The site on this Pseudomonas DUF551 domain-containing protein poses a mixed chemical problem. Aromatic and aliphatic groups lie among charged side chains and exposed backbone, so a binder must cover nonpolar surface without stranding polar groups away from water. The binder here is an antibody Fv.

Target sequence: MSQWIKCSDRLPGDELDGMMVIVAVQHCRRGLIAEADIWRKGKRKGSFDFWSKATHWQPLPAPPDADELEQQAQHQGKAVKP

Starting design: VH: QVQLQESGPGLVKPSETLSLTCTVSGFSDFFSPWHWVRQAPGKGLEWLGVIVDPDGKRYNTPFTSRLTISVDTSKNQFSLKLSSVTAADTAVYYCARMRFLALDHWGQGTLVTVSS VL: EIVLTQSPDFQSVTPKEKVTITCRASQSVKKLLHWYQQKPDQSPKLLIKHATTRVSGIPSRFSGSGSGTDFTLTINSLEAEDAATYYCQQLYGRAKTFGQGTKLEIK

Predicted structure:
Amino acid sequence: MSQWIKCSDRLPGDELDGMMVIVAVQHCRRGLIAEADIWRKGKRKGSFDFWSKATHWQPLPAPPDADELEQQAQHQGKAVKP
Amino acid sequence: QVQLQESGPGLVKPSETLSLTCTVSGFSDFFSPWHWVRQAPGKGLEWLGVIVDPDGKRYNTPFTSRLTISVDTSKNQFSLKLSSVTAADTAVYYCARMRFLALDHWGQGTLVTVSS
Amino acid sequence: EIVLTQSPDFQSVTPKEKVTITCRASQSVKKLLHWYQQKPDQSPKLLIKHATTRVSGIPSRFSGSGSGTDFTLTINSLEAEDAATYYCQQLYGRAKTFGQGTKLEIK
């Protein structure tokens, strides 16, 4: 289960500079959608490369291992939509 | 599902402004980052710029003084204006959608010729 | 600006051969490098995203590798339909630049 972090609560740290992250962005027709972006550290404050109005973010999840893939295949849980 | 179509005049006179529109069809693509890319005849791809939404635009450095990219979210359209054109601006112009940091859909391209 | 240099510029190849195309970035682009195929008179088509991820519908003979500054597109057992020009693109920098292209022709 992925956990969204509110940008108002906490932004990514410098350790994620240049790394891809997942952001949540308000879409006028589709509601809140997920997209990929890049976090950039700044002199005082970092920023996202594309989605300056992102409301939430999360780190890119680690890839699953073989046991996790088998367990996830047994769960009919919610799918992450593209 | 997603379709991009470039439109605009195929012939532009030197020193005038090249103006193109990309019309996006497809239910869900209202606030995707939109790129413009061009290709002179027989040459490689050249990135021109991107617009994310009304607040986010970036242009390739050689074009910062001549290029304007804008979006009309009510019409699912975005546009390109390139001022003071010369023959060097003759190219096929493509619009492209970015999803998850990759240009996954491209228009068919439209040739713009700059000639007297 | 991040410059991408592809090698070779051109290669004439025999069907069924393995083809390797390289893309070198002037500075690290992490894994934010993509490969496109462009056939004559067609729009570019995304093949490989994020250095290594093949796009759905792309034949398994295409693979990508690398990170940082050195990237490779491999076509394992070339088919005649693979005659095209191939471009790398990075989206790490502010300008989202392309390599100069590699044209493959079939002997």

All structures and outcomes below are computed predictions, untested by experiment. Binder residues are marked HC (heavy chain) or LC (light chain), and unmarked residues belong to the target. Numbering is sequential along each chain. Each variant is compared with the template, the best design so far.

## Variant 1: HC Phe100Ile

In CDR-H3, HC Phe100 lies against Glu35, Ala36 and Pro82, and its backbone hydrogen-bonds to Glu35. The isoleucine variant's predicted binding parallels the template's, and the template stays. Isoleucine only grazes Ala36, while new contacts elsewhere, including an HC Arg58 salt bridge to Asp49, may compensate.

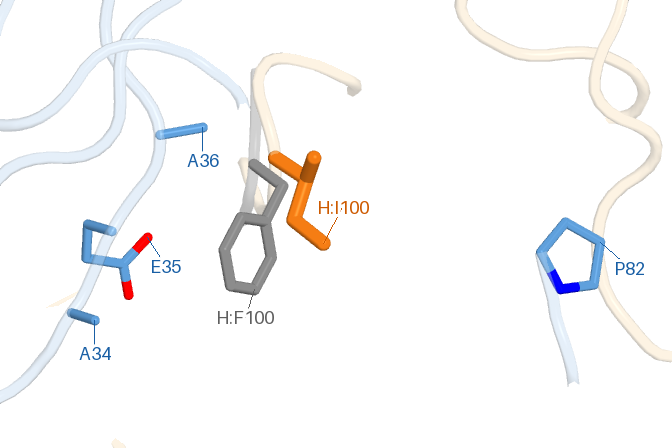
HC Phe100Ile, with the old side chain gray, the new one orange, and target Ala34, Glu35, Ala36 and Pro82 blue. In every panel, a dashed line is a polar contact in that particular model; some don't hold up in repeat predictions, and the text doesn't count them.

## Variant 2: LC Tyr92Gln

LC Tyr92 in CDR-L3 rests on Gly18 and hydrogen-bonds through its backbone to Arg40. The glutamine substitution enhances predicted affinity and enters the template. Glutamine keeps the Arg40 bond and adds one to the Gly18 backbone, which may explain the gain in this setting.

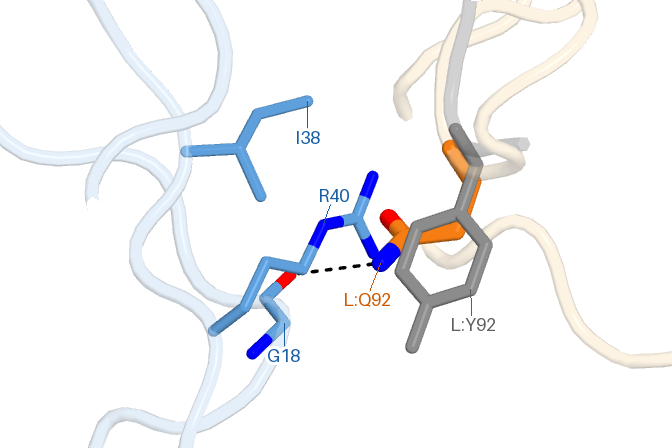
LC Tyr92Gln with target Gly18, Ile38 and Arg40.

## Variant 3: HC Ser32Gly, HC Arg58Tyr

HC Ser32 (CDR-H1) brushes Trp51, and HC Arg58 (CDR-H2) hydrogen-bonds to the Asp49 backbone. This variant shows a gain in computed affinity, and both mutations are kept. Glycine still brushes Trp51, and tyrosine makes no lasting contact. LC Arg94 meets Arg40, while HC Arg99 loses its salt bridge to Glu35. These contacts do not explain the gain.

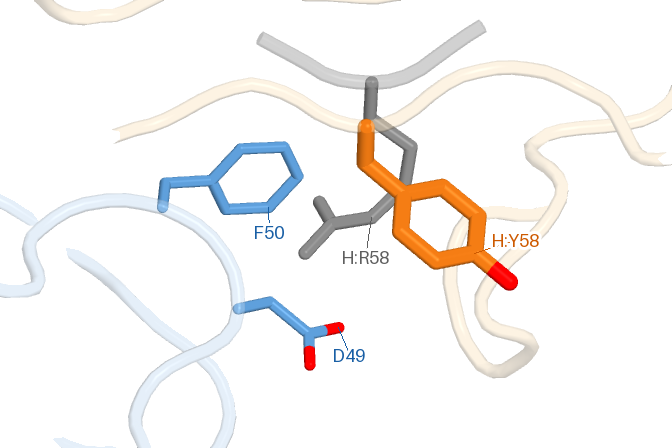
HC Arg58Tyr with target Asp49 and Phe50.

## Variant 4: HC Asp29Ile

HC Asp29 in CDR-H1 lies against His27, hydrogen-bonds to it and forms a salt bridge with Arg30. With isoleucine, the modelled hold is far looser, and the mutation is dropped. Isoleucine finds no stable partner, and HC Phe31 loses Val25 and Trp51. The carboxylate probably anchors this loop to a basic stretch of the target.

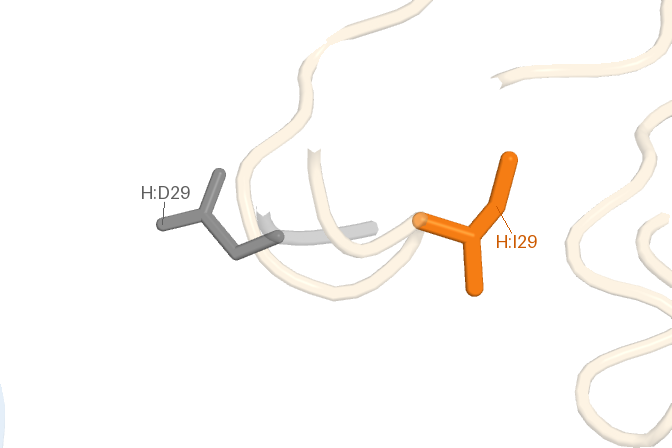
HC Asp29Ile, with the old binder superimposed on the new pose and no target residue near enough to draw.

## Variant 5: HC Phe31Ile, HC Asp53Gln

HC Phe31 (CDR-H1) nestles among Val25, Gln26, His27, Ile33 and Trp51, while HC Asp53 (CDR-H2) forms a salt bridge with Lys53. The pair appears to impair predicted binding and is discarded. Isoleucine touches His27, Arg30 and Ile33 but misses Val25 and Trp51, and glutamine leaves Lys53. Either reduced nonpolar burial or the lost ion pair could be responsible.

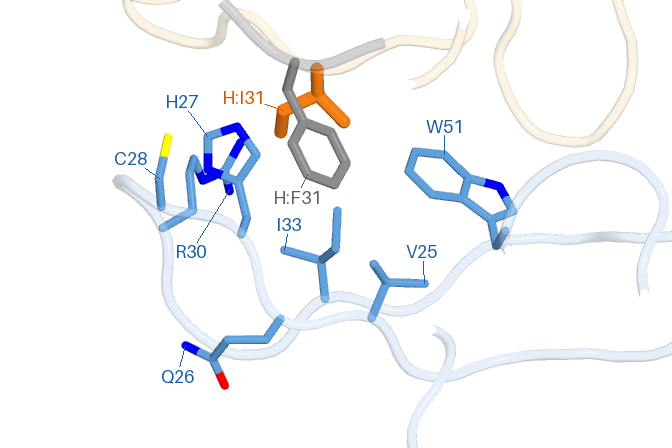
HC Phe31Ile with target residues including Val25, His27, Arg30, Ile33 and Trp51.

## Variant 6: HC Asp53Gln, LC Leu32Ile

HC Asp53 pairs with Lys53, and LC Leu32 (CDR-L1) contacts Ile38. The predicted consequence of mutating both is preserved binding, and the template stands. Isoleucine maintains the Ile38 contact, glutamine again disengages, and HC Tyr58 reaches Asp49. The Lys53 salt bridge seems dispensable, which points toward HC Phe31Ile as the liability in variant 5.

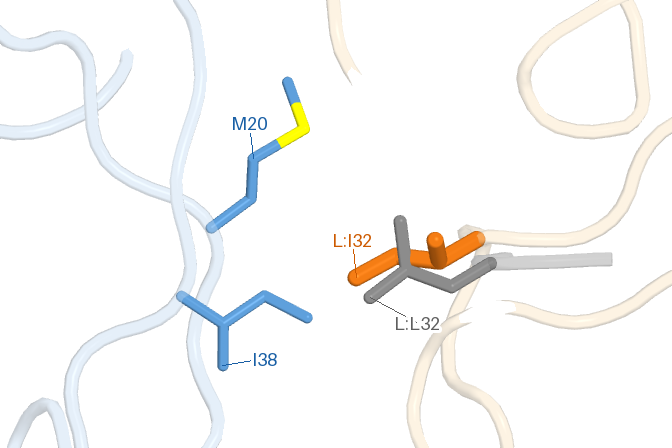
LC Leu32Ile with target Met20 and Ile38.

## Variant 7: HC Phe31Met, HC Phe100Ser

HC Phe31 occupies the patch around Val25, His27 and Trp51, and HC Phe100 covers Glu35 and Ala36. In predicted binding this variant underperforms the template and is set aside. Methionine loses Val25 and Gln26, while serine retains only the backbone bond to Glu35. Reduced packing is a likely cause, though neither mutation is isolated.

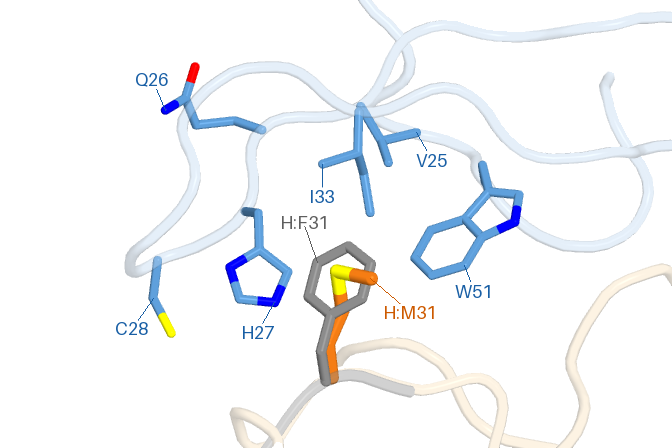
HC Phe31Met with target residues including Val25, Gln26, His27, Ile33 and Trp51.

## Variant 8: HC Arg99Lys, LC Gly93Glu

HC Arg99 (CDR-H3) scarcely reaches Glu35, and LC Gly93 (CDR-L3) skims Arg40 and Asp49. The substitutions are neutral for computed affinity and are not retained. Lysine remains marginal at Glu35, as does glutamate at Arg40. Neither forms a salt bridge, suggesting that merely nearby opposite charges add little.

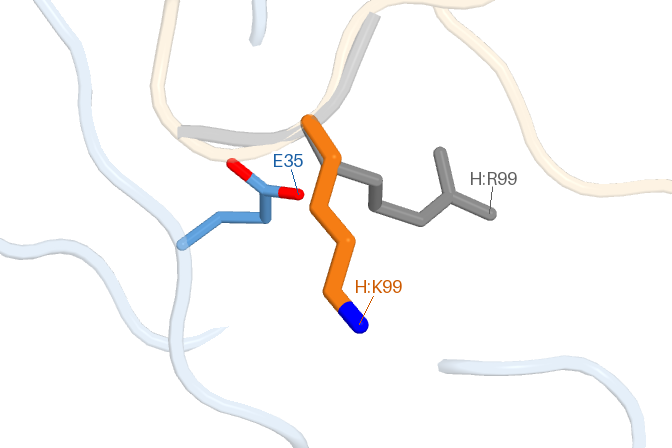
HC Arg99Lys with target Glu35.

## Variant 9: HC Gly56Lys, LC Leu32Ile

HC Gly56 in CDR-H2 has no persistent target contact, and LC Leu32 touches Ile38. This variant registers a gain in predicted affinity and becomes the template. Lysine lies along Asp49 and Phe50 and hydrogen-bonds to the Phe48 backbone. HC Tyr58 also settles onto Asp49 and Phe50, bonding to the Asp49 backbone, while LC Ile32 keeps Ile38. Fuller coverage of this target loop plausibly drives the gain, although the lysine is not tested alone.

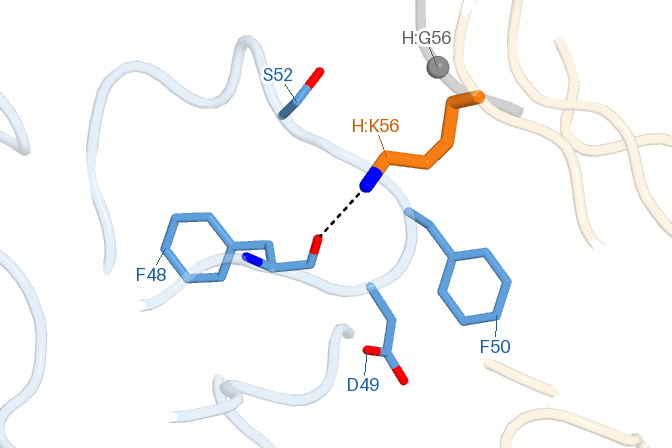
HC Gly56Lys with target Phe48, Asp49, Phe50 and Ser52.

## Variant 10: HC Val52Ala

HC Val52 in CDR-H2 touches Phe50 and Trp51. With alanine, the modelled hold is neither tighter nor looser, so valine stays. Alanine loses Trp51 but keeps Phe50, which HC Pro33 now also contacts. Neighbors may make up for the smaller side chain.

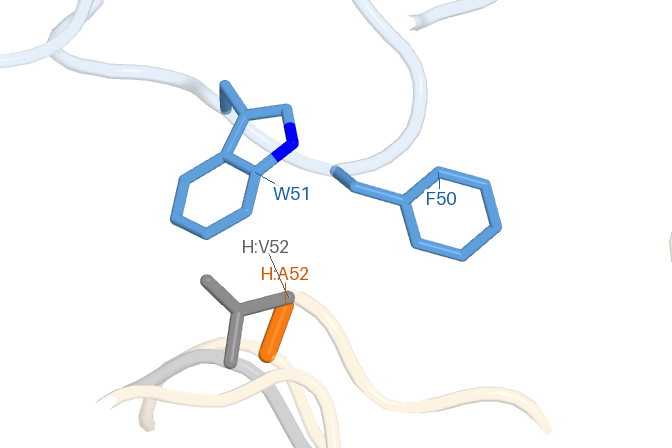
HC Val52Ala with target Phe50 and Trp51.

## Variant 11: LC Lys30Gly

LC Lys30 in CDR-L1 hydrogen-bonds to the Gly18 backbone and leans on Met19. Glycine appears to have no appreciable effect on predicted binding and is not adopted. Both contacts vanish, so they may barely repay the cost of immobilizing and desolvating a lysine.

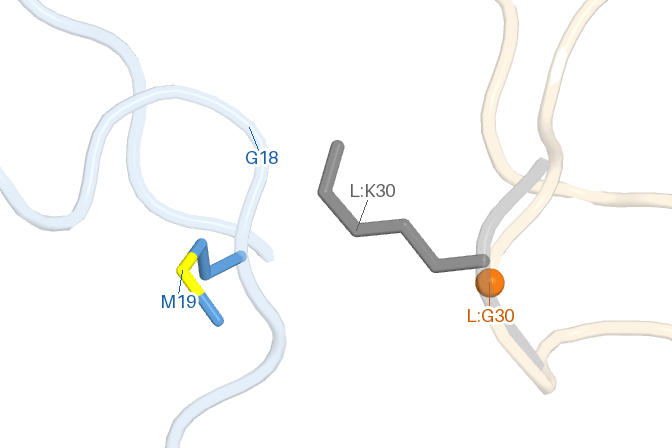
LC Lys30Gly with target Gly18 and Met19.

## Variant 12: HC Val52Ala, LC Lys30Arg

HC Val52 contacts Phe50 and Trp51, and LC Lys30 contacts Gly18 and Met19. The computed consequence is preserved binding, leaving the template unchanged. Alanine again keeps only Phe50, while arginine bonds to the Asp17 and Gly18 backbones and still touches Met19. Adding contacts at this position seems to matter as little as removing them.

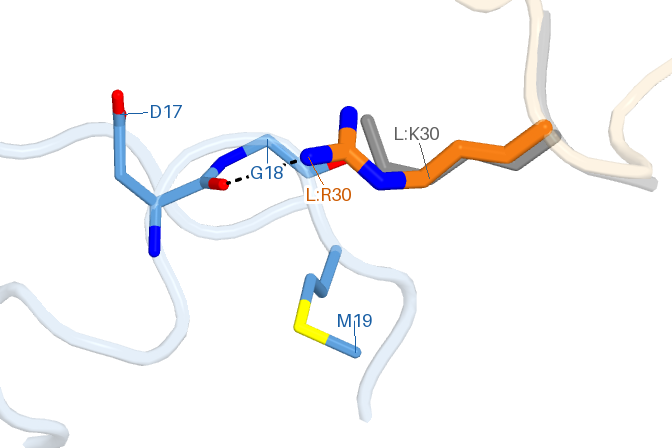
LC Lys30Arg with target Asp17, Gly18 and Met19.

## Variant 13: LC Gln92Tyr, LC Gly93Ser

LC Gln92 hydrogen-bonds to Gly18 and Arg40, and LC Gly93 grazes Arg40. Predicted binding parallels that of the template, which is retained. The restored tyrosine now makes both bonds and lies against Gly18 and Ile38, while serine stays peripheral. HC Lys56 and LC Lys30 lose their bonds to the target backbone. Glutamine's earlier advantage may therefore depend on its surroundings.

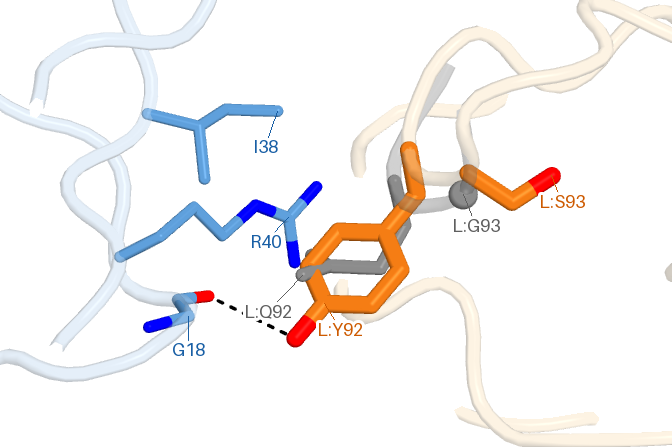
LC Gln92Tyr and LC Gly93Ser with target Gly18, Ile38 and Arg40.

## Variant 14: HC Pro33Ser, HC Tyr58Phe

HC Pro33 (CDR-H1) sits on Trp51, while HC Tyr58 covers Asp49 and Phe50 and bonds to the Asp49 backbone. The substitutions are neutral for predicted affinity and are not carried forward. Serine only skims Phe50 and Trp51, and phenylalanine keeps Phe50 alone. Gains elsewhere, including a renewed salt bridge from HC Asp53 to Lys53, may offset the losses.

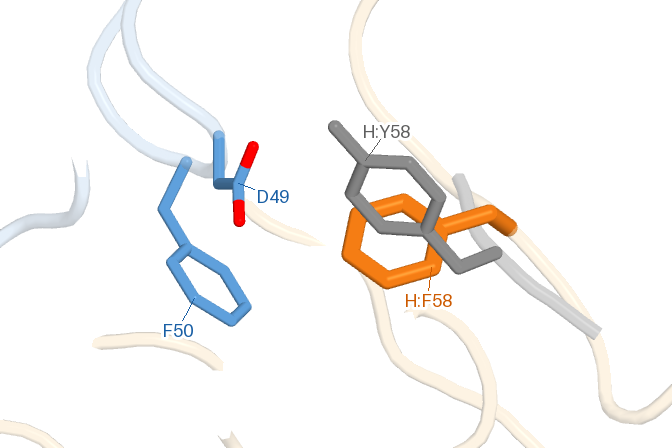
HC Tyr58Phe with target Asp49 and Phe50.

## Variant 15: HC Phe31Thr, HC Phe100His

HC Phe31 contacts Val25, His27, Ile33 and Trp51, and HC Phe100 spans Ala34 to Ala36. This variant shows a large loss in computed affinity and is rejected. Threonine hydrogen-bonds to His27 but gives up Val25 and Ile33, while histidine holds only Glu35. Together, the polar replacements probably leave too much nonpolar strand surface uncovered.

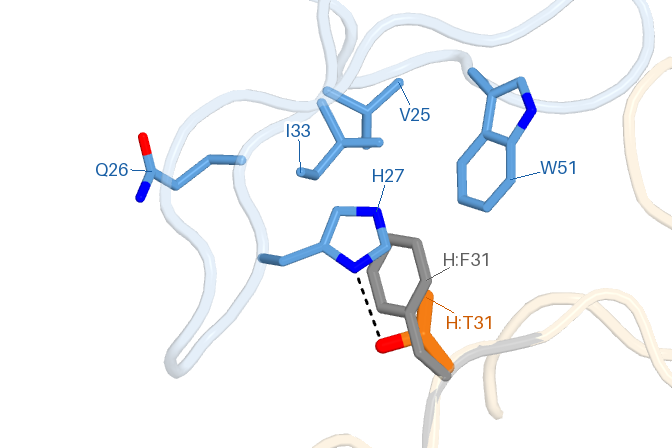
HC Phe31Thr with target Val25, Gln26, His27, Ile33 and Trp51.

## Variant 16: HC Met98Trp

HC Met98 in CDR-H3 presses against Phe50. With tryptophan, the predicted hold is far looser, and methionine stays. Tryptophan still touches Phe50, and LC Lys30 loses its Gly18 bond, which was expendable in variant 11. The contacts thus leave the loss unexplained, though the rigid indole may be too bulky for this space.

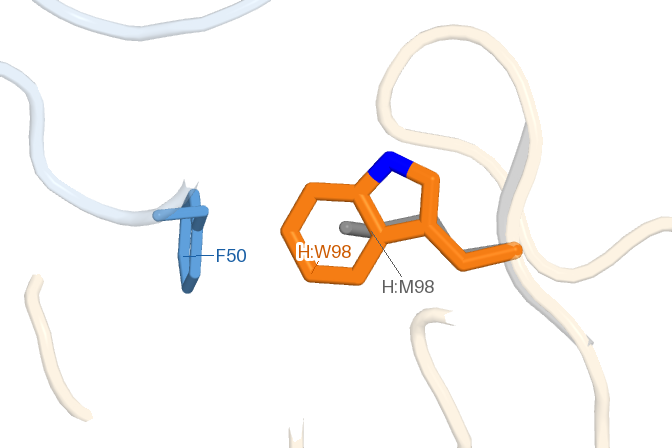
HC Met98Trp with target Phe50, the old binder superimposed on the new pose.

## The resulting design

Variant 9 is the best overall, with far better predicted binding than the starting design and a confidently modelled interface. It carries HC Ser32Gly, HC Gly56Lys, HC Arg58Tyr, LC Leu32Ile and LC Tyr92Gln.

Final sequence: VH: QVQLQESGPGLVKPSETLSLTCTVSGFSDFFGPWHWVRQAPGKGLEWLGVIVDPDKKYYNTPFTSRLTISVDTSKNQFSLKLSSVTAADTAVYYCARMRFLALDHWGQGTLVTVSS VL: EIVLTQSPDFQSVTPKEKVTITCRASQSVKKILHWYQQKPDQSPKLLIKHATTRVSGIPSRFSGSGSGTDFTLTINSLEAEDAATYYCQQLQGRAKTFGQGTKLEIK

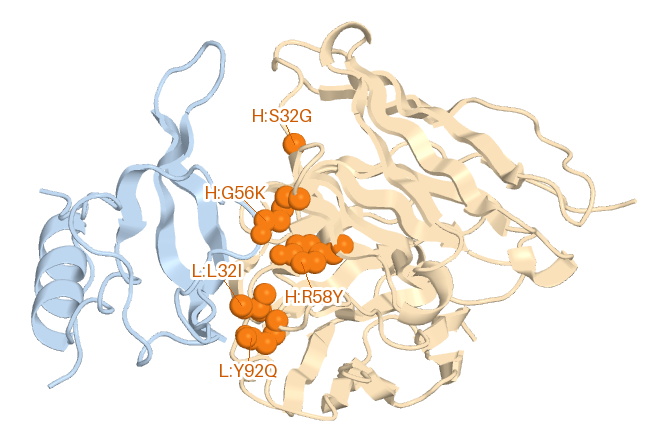
The whole final complex, with the target pale blue, the binder pale orange and side chains that differ from the start as orange spheres.

The predictions favor nonpolar coverage of Phe50, Trp51 and the adjoining strands, supported by polar anchors. In CDR-H1, they favor aspartate at HC 29, facing His27, Arg29 and Arg30, and phenylalanine at HC 31, spanning Val25, Ile33 and Trp51. Every variant replacing that ring fares worse, although each carries a second mutation. Around Phe50, they favor flexible methionine at HC 98, with HC Lys56 and HC Tyr58 combining packing with bonds to the target backbone. HC Leu101 bridges Met20, Ile38 and Phe50, but its importance is untested. The light chain supplies an aliphatic side chain at LC 32 for Ile38 and a hydrogen-bond donor at LC 92 for the Gly18 backbone.

HC 52 and LC 30 tolerate smaller residues, and HC 100 accepts isoleucine. The changes to avoid, on these predictions, are a hydrophobic replacement for HC Asp29, a bulky ring at HC 98, and trading both HC Phe31 and HC Phe100 for smaller or more polar side chains.